Engineer: How does a small helical binder cover a patch of methionines and aromatic rings while also satisfying the lysines and arginines around it? That is the problem posed by this site on a TfoX N-terminal domain-containing protein from Actinomycetota.

Target sequence: MDDPKAHYDEIADELVAENPEVQLGQMMGMPCIKAGGKMIAGIWEEEMVFKLPDEAVREQALALAGAHLFAPGKRGRAFKEWVQVPAAHMSEWPRFADEAVRLRSI

Starting minibinder: MSIEEQIEEKIEKLKKLLEKHDYPPPPNYREIEANAPPSLEPWVVIAKAEKKLKEGKDLELALKDLKEMVDFLD

Predicted complex (target, then binder):
């Protein structure tokens, strides 16, 4: 199944099942995943976004072709810790979701 | 404790988070962003929340949007 939203849903459900402090949420209509009350991932325009405060992990995500810092606002300004990863790399989404959960306290 | 105080607290926290992340306010954001369409732009969220606080209207929505944005940036 190549449906990006369905893949996101599978990842989100697995994280909730595996991690007691993970829950689903939304930010102004954007589906997202929270860990310990903080947002750590979501799905924007069929691409996953991940909060990756660790520079080394963030650089790994940004090295994927087409990945970039998340910049959803009208002014094009990016959130420095959030990486948007294209659906072409959806096989990598579970790894970065796990990293985002692990990194939530930094 | 009041909803107004909670909104004020969340606005200040969000502004501090935005400063930490080098995400400064655009010029004249109170005039421009308060009337913009709803969006994930934090300064739009702040401007709309400040307007709602001043007018005493839709305070629950303002607080909800602020909490979600803080959870995103914190």
């Amino acid at each position: 199944m190549d449906d990006p939203k369905a893949h996101y849903d599978e990842i989100a459900d697995e994280l909730v099942a595996e991690n007691p402090e993970v829950q689903l949420g939304q930010m102004m209509g954007m589906p997202c995943i929270k860990a310990g009350g903080k947002m750590i991932a979501g799905i924007w325009e069929e691409e996953m976004v991940f909060k990756l405060p660790d520079e080394a992990v963030r650089e790994q995500a940004l090295a994927l072709a087409g990945a970039h810092l998340f910049a959803p606002g009208k002014r094009g300004r990016a959130f420095k810790e959030w990486v948007q990863v294209p659906a072409a790399h959806m096989s990598e989404w579970p790894r970065f979701a796990d990293e985002a959960v692990r990194l939530r306290s930094i | 404790m009041s909803i107004e105080e909670q909104i004020e607290e969340k606005i200040e926290k969000l502004k501090k988070l935005l400063e930490k992340h080098d995400y400064p306010p655009p010029p004249n954001y109170r005039e421009i962003e308060a009337n913009a369409p709803p969006s994930l732009e934090p300064w739009v969220v702040i401007a709309k929340a400040e307007k709602k606080l001043k007018e005493g209207k839709d305070l629950e929505l303002a607080l909800k949007d602020l909490k979600e944005m803080v959870d995103f940036l914190d």

Analyst: Every structure and outcome here is predicted by a model, and none is measured.

Engineer: What happens with binder mutations H21->N, in helix 1, and Y23->V, in the following loop?

Analyst: Predicted affinity is lower than for the starting design, which stays the running best. N21 gives up histidine's contact with target E81, and V23 still meets target R77 but misses F79. Either loss could matter.

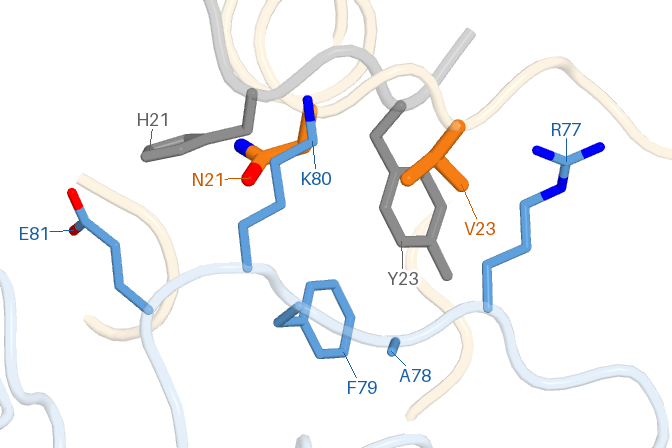
Y23->V and H21->N near target R77, F79 and E81, with old side chains gray, new ones orange and target residues blue. In every panel, a dashed line is a polar contact in that particular model; the text goes by what most predictions agree on, which may be fewer bonds.

Engineer: And Y23->E with another loop mutation, S39->R?

Analyst: The pair is predicted to be deleterious. E23 forms a salt bridge with target R77 but leaves F79, while R39 brings positive charge close to target K74 and R75. Lost ring contact and repulsion are both plausible costs.

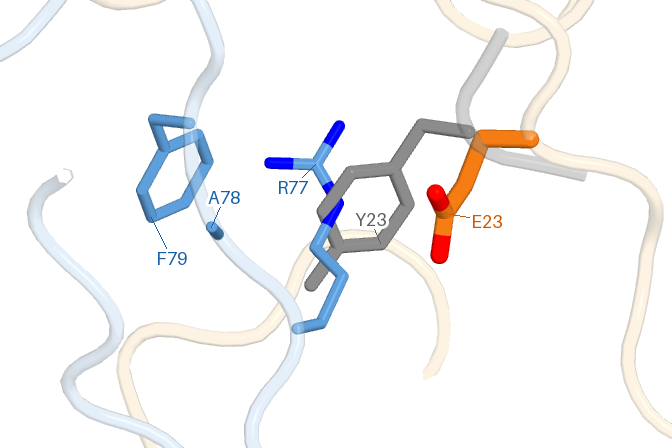
Y23->E beside target R77, A78 and F79.

Engineer: Suppose acids become amides, with E68->Q in helix 4 and D74->N at the tail?

Analyst: Predicted affinity is lower. Q68 keeps glutamate's contacts and adds a hydrogen bond to the backbone of target Q26, and N74 retains the backbone bond to target K51. These contacts don't explain the drop, though losing negative charge near a basic site might.

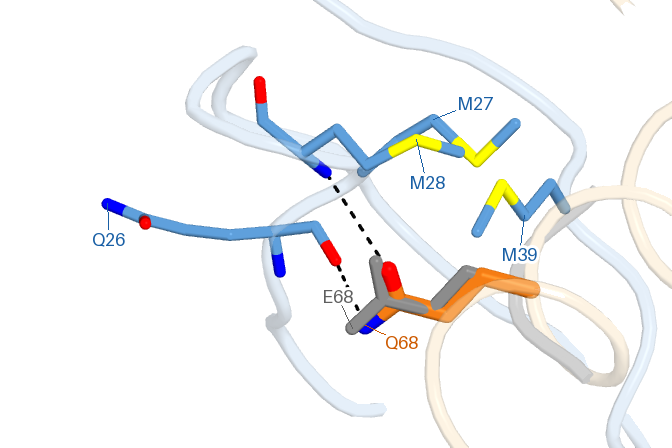
E68->Q beside target Q26, M27, M28 and M39.

Engineer: What does Y23->P do alone?

Analyst: It is predicted to be deleterious. Proline touches target R77 and bonds to it through the backbone, but lacks tyrosine's contact with target F79. The aromatic ring appears useful, although proline may also reshape the loop.

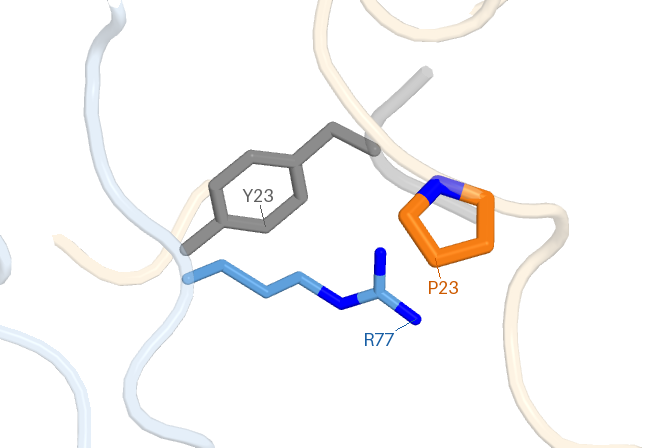
Y23->P near target R77, with the old binder laid onto the new pose.

Engineer: How about E33->I in helix 2 with F72->Y in helix 4?

Analyst: This variant has lower predicted affinity. I33 cannot keep the salt bridge to target R75. Y72 stays among the target's rings but loses contact with target M39 and the backbone bond to W82. Its hydroxyl may suit that nonpolar patch poorly, but neither mutation is isolated.

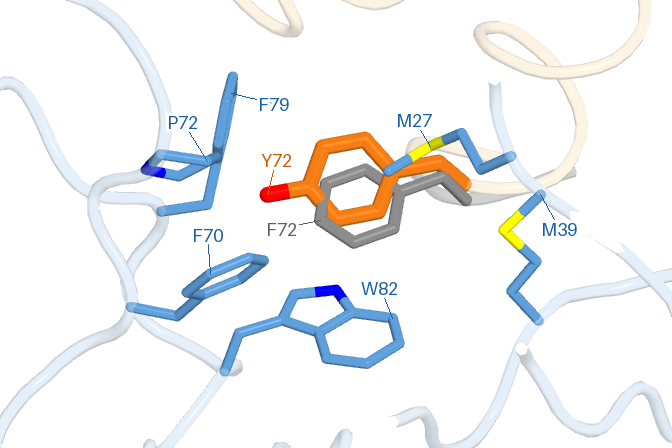
F72->Y among target M27, M39, F70, F79 and W82.

Engineer: What about Y23->L with P42->M in helix 3?

Analyst: Together they are predicted to be deleterious. Both new side chains keep their predecessors' partners, including target F79, yet binder E33 loses its bridge to target R75. Simply touching F79 seems insufficient, and removing the rigid proline may shift the binder.

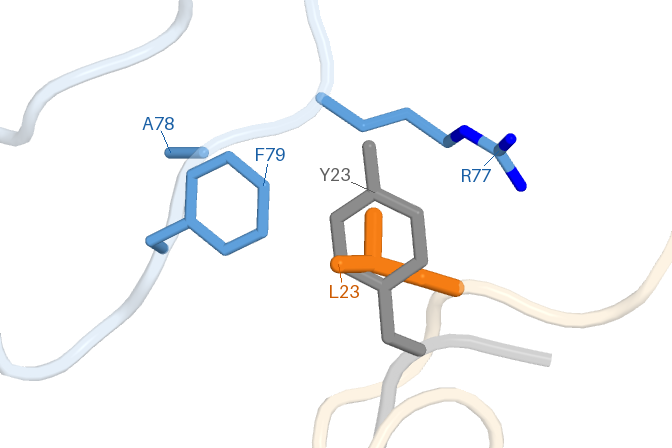
Y23->L beside target R77, A78 and F79.

Engineer: And the loop mutation P24->S with E68->P?

Analyst: Predicted affinity is lower. S24 preserves the backbone bond to target R77, but P68 keeps only target M27, losing M39 and the hydrogen bond to M28. Proline may also distort helix 4, consistent with binder F72 leaving target M39.

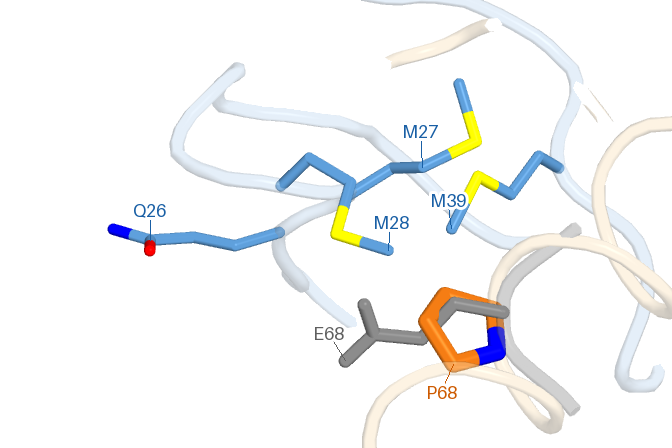
E68->P near target M27, M28 and M39.

Engineer: What if Y23->Q accompanies L40->F, in the loop before helix 3?

Analyst: That combination is predicted to be deleterious. F40 keeps leucine's contacts with target M27, M28, W44 and P72, and adds M30 and F70. Q23 trades target F79 for a hydrogen bond to the A78 backbone. That trade may outweigh the wider coverage, or the new ring may fit poorly.

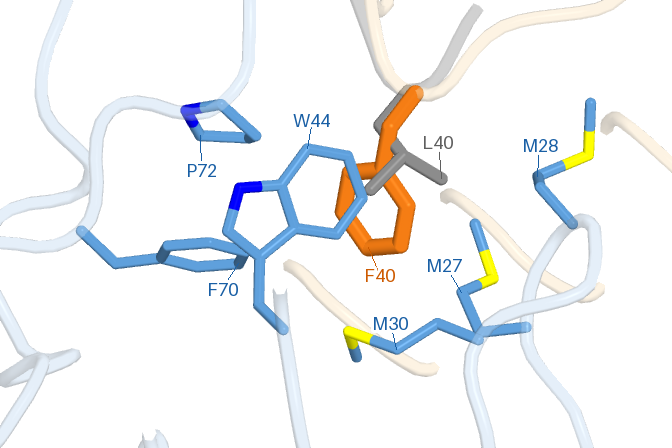
L40->F among target M27, M28, M30, W44, F70 and P72.

Engineer: How does E41->K, in that same loop, fare with F72->I?

Analyst: Predicted affinity is far lower, and the binder cannot be placed reliably, so only the old contacts offer clues. E41 pairs with target R77, which lysine would probably repel. F72 nestles against target F70, F79 and W82, a space that isoleucine, branched close to the backbone, may fill badly.

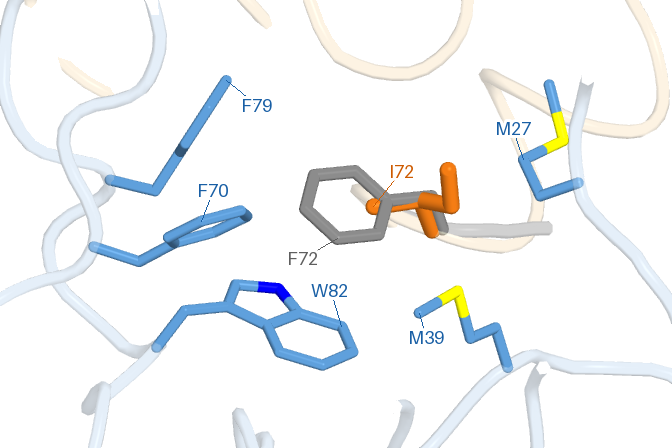
F72->I with target M27, M39, F70, F79 and W82.

Engineer: What about D71->E in helix 4?

Analyst: Predicted affinity is higher, making this the running best. Like aspartate, E71 forms a salt bridge with target K34 and lies against target M39, bonding backbone to backbone. Binder E71 and F72 both gain backbone bonds to target K51, though binder P26 leaves target R75. The extra methylene plausibly lets the helix end settle while preserving the charge pair.

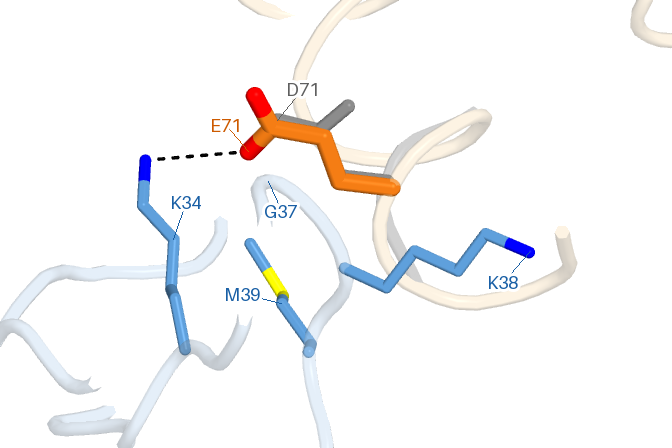
D71->E beside target K34, G37, K38 and M39.

Engineer: Keeping E71, what do L40->M and the helix 3 mutation V45->I do?

Analyst: They are predicted to be beneficial, and both join the running best. Compared with leucine, M40 gains target M30 and F70 and releases M28, which I45 touches as valine did. Flexible methionine may follow this nonpolar surface more closely, though the larger isoleucine could also contribute.

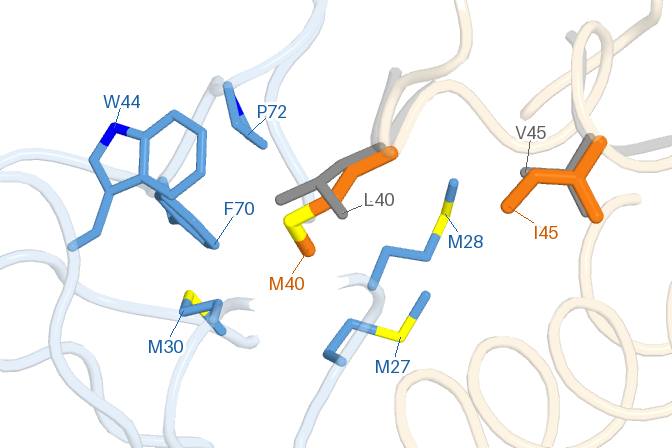
L40->M and V45->I among target M27, M28, M30, W44, F70 and P72.

Engineer: How does F72->L fare on its own?

Analyst: It is predicted to be neutral, and the running best keeps F72. Leucine still meets target M39, F79 and W82 and holds the backbone bonds to target K51 and W82, but no longer reaches M27 or F70. Binder D65 also leaves target M28. A suitably shaped nonpolar side chain seems enough here, even without a ring.

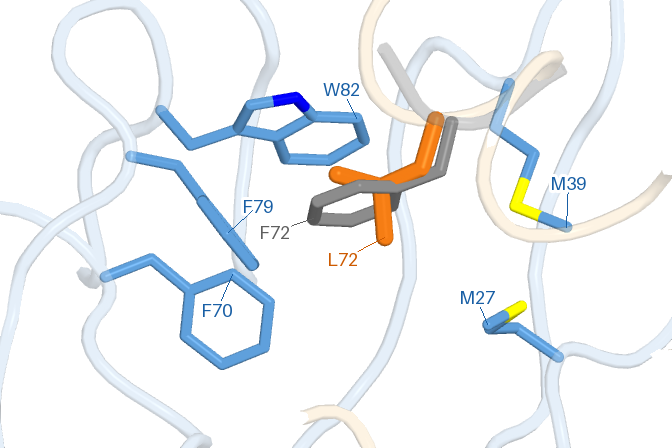
F72->L with target M27, M39, F70, F79 and W82.

Engineer: And the loop mutation D22->Y with the reversal M40->L?

Analyst: Predicted affinity is lower. Y22 only grazes target K80, where aspartate makes a salt bridge, and L40 regains target M28 at the expense of M30 and F70. This fits a preference for methionine without isolating it.

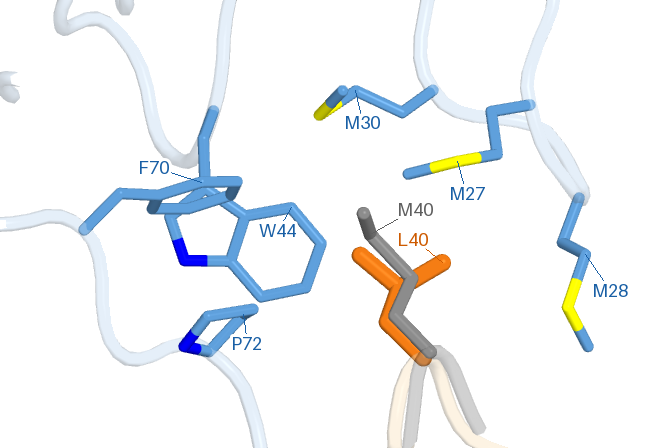
M40->L near target M28, M30, W44 and F70.

Engineer: What happens when E33->P accompanies E71->D?

Analyst: The variant is predicted to be strongly deleterious. P33 loses the bridge to target R75 and may disrupt helix 2. With D71, the backbone bonds from binder positions 71 and 72 to target K51 disappear. Undoing the earlier gain probably explains part of the fall.

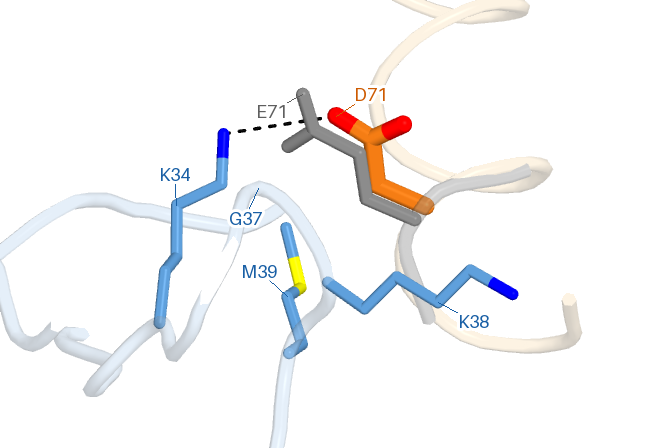
E71->D beside target K34, G37, K38 and M39.

Engineer: How about reversing a charge in helix 4, with D65->K?

Analyst: It is predicted to be neutral, so D65 stays. Either side chain rests against target M28, suggesting that charge matters little here. Binder M40 slips off target M30 without evident cost.

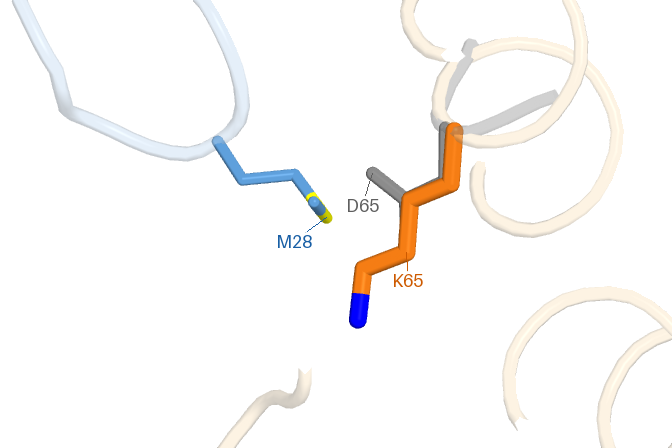
D65->K beside target M28.

Engineer: Further along that helix, what of E68->D with M69->Q?

Analyst: Predicted affinity is lower. The shorter D68 retains target M39 but loses M27 and the bond to the M28 backbone. Q69 still touches target M27, with a more polar group than methionine. Reduced reach or added polarity could be responsible.

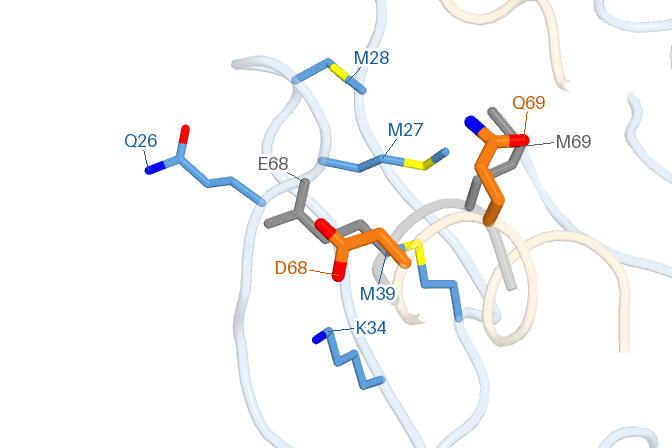
E68->D and M69->Q near target M27, M28 and M39.

Engineer: And L18->A in helix 1 with L73->R in helix 4?

Analyst: This pair has higher predicted affinity and enters the running best. R73 preserves leucine's contact with target F79 and adds a salt bridge to target E81, while binder M40 picks up target M28. Neither residue at binder position 18 touches the target consistently. Arginine's long stem and charged tip are the likelier explanation, but an indirect effect of alanine remains possible.

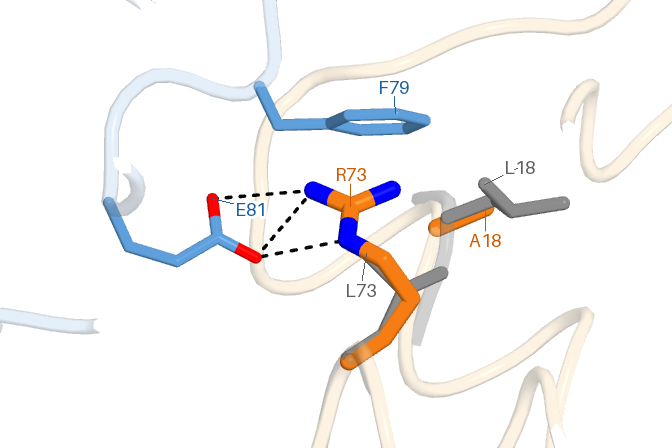
L73->R and L18->A, with target F79 and E81.

Engineer: What does E68->Q do by itself?

Analyst: Predicted affinity is about unchanged, and the running best keeps E68. Glutamine maintains the contacts with target M27, M28 and M39, and its added bond to the target Q26 backbone brings no clear benefit. Reach seems more important than charge. This points to D74->N in the earlier pair, although the surrounding design now differs.

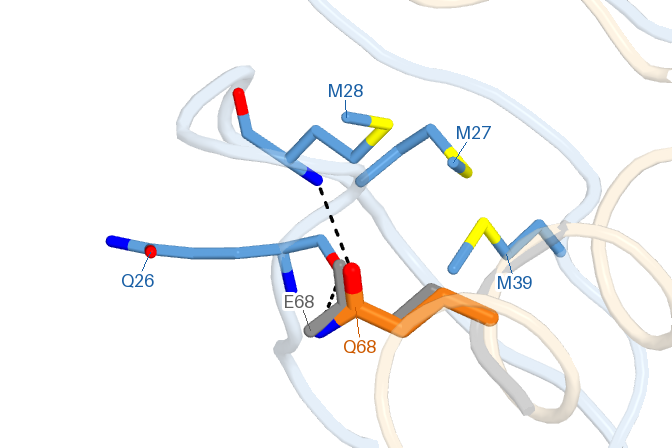
E68->Q with target Q26, M27, M28 and M39.

Engineer: What about M40->I with E71->M?

Analyst: They are predicted to be deleterious. Branched I40 misses target M30 and W44. M71 keeps the backbone bond with target M39, but replaces the K34 salt bridge with simple contact and loses the K51 bond. Both mutations may contribute.

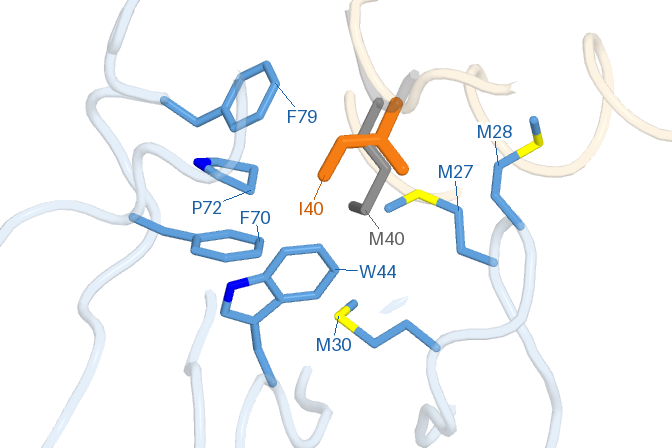
M40->I among target M27, M28, M30, W44, F70 and P72.

Engineer: Which design comes out best overall?

Analyst: The one carrying D71->E, L40->M, V45->I, L18->A and L73->R. Its predicted affinity is far higher than the starting design's, and its interface is modelled confidently.

Final sequence: MSIEEQIEEKIEKLKKLAEKHDYPPPPNYREIEANAPPSMEPWVIIAKAEKKLKEGKDLELALKDLKEMVEFRD

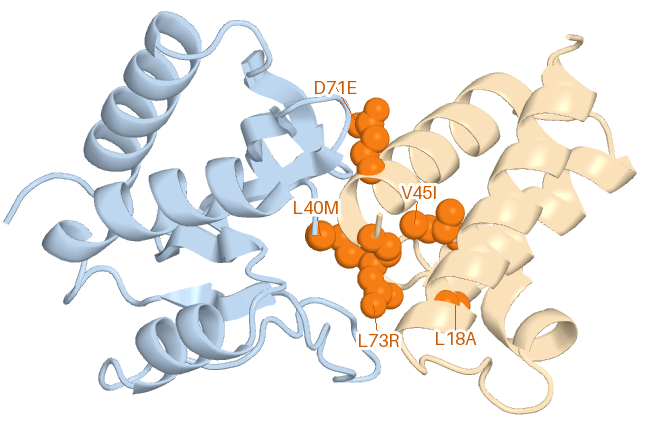
The final complex, with the target pale blue, the binder pale orange and side chains that differ from the start as orange spheres.

Engineer: What does this target want from a binder?

Analyst: The predictions favor nonpolar coverage of the target's methionines and rings: flexible methionine at binder position 40 alongside isoleucine at 45, phenylalanine or leucine at 72, and tyrosine at 23 against target F79. Binder position 68 does best with the reach of glutamate or glutamine.

Around that patch, they favor complementary charges: binder E71 with target K34, binder R73 with target E81, and probably binder E33 with target R75, plus an acidic tail. They argue against replacing binder Y23. With less certainty, since these mutations come in pairs, they also disfavor proline at binder positions 33 and 68, tyrosine or isoleucine at 72, and positive charge at 39 or 41, facing the target's basic loop.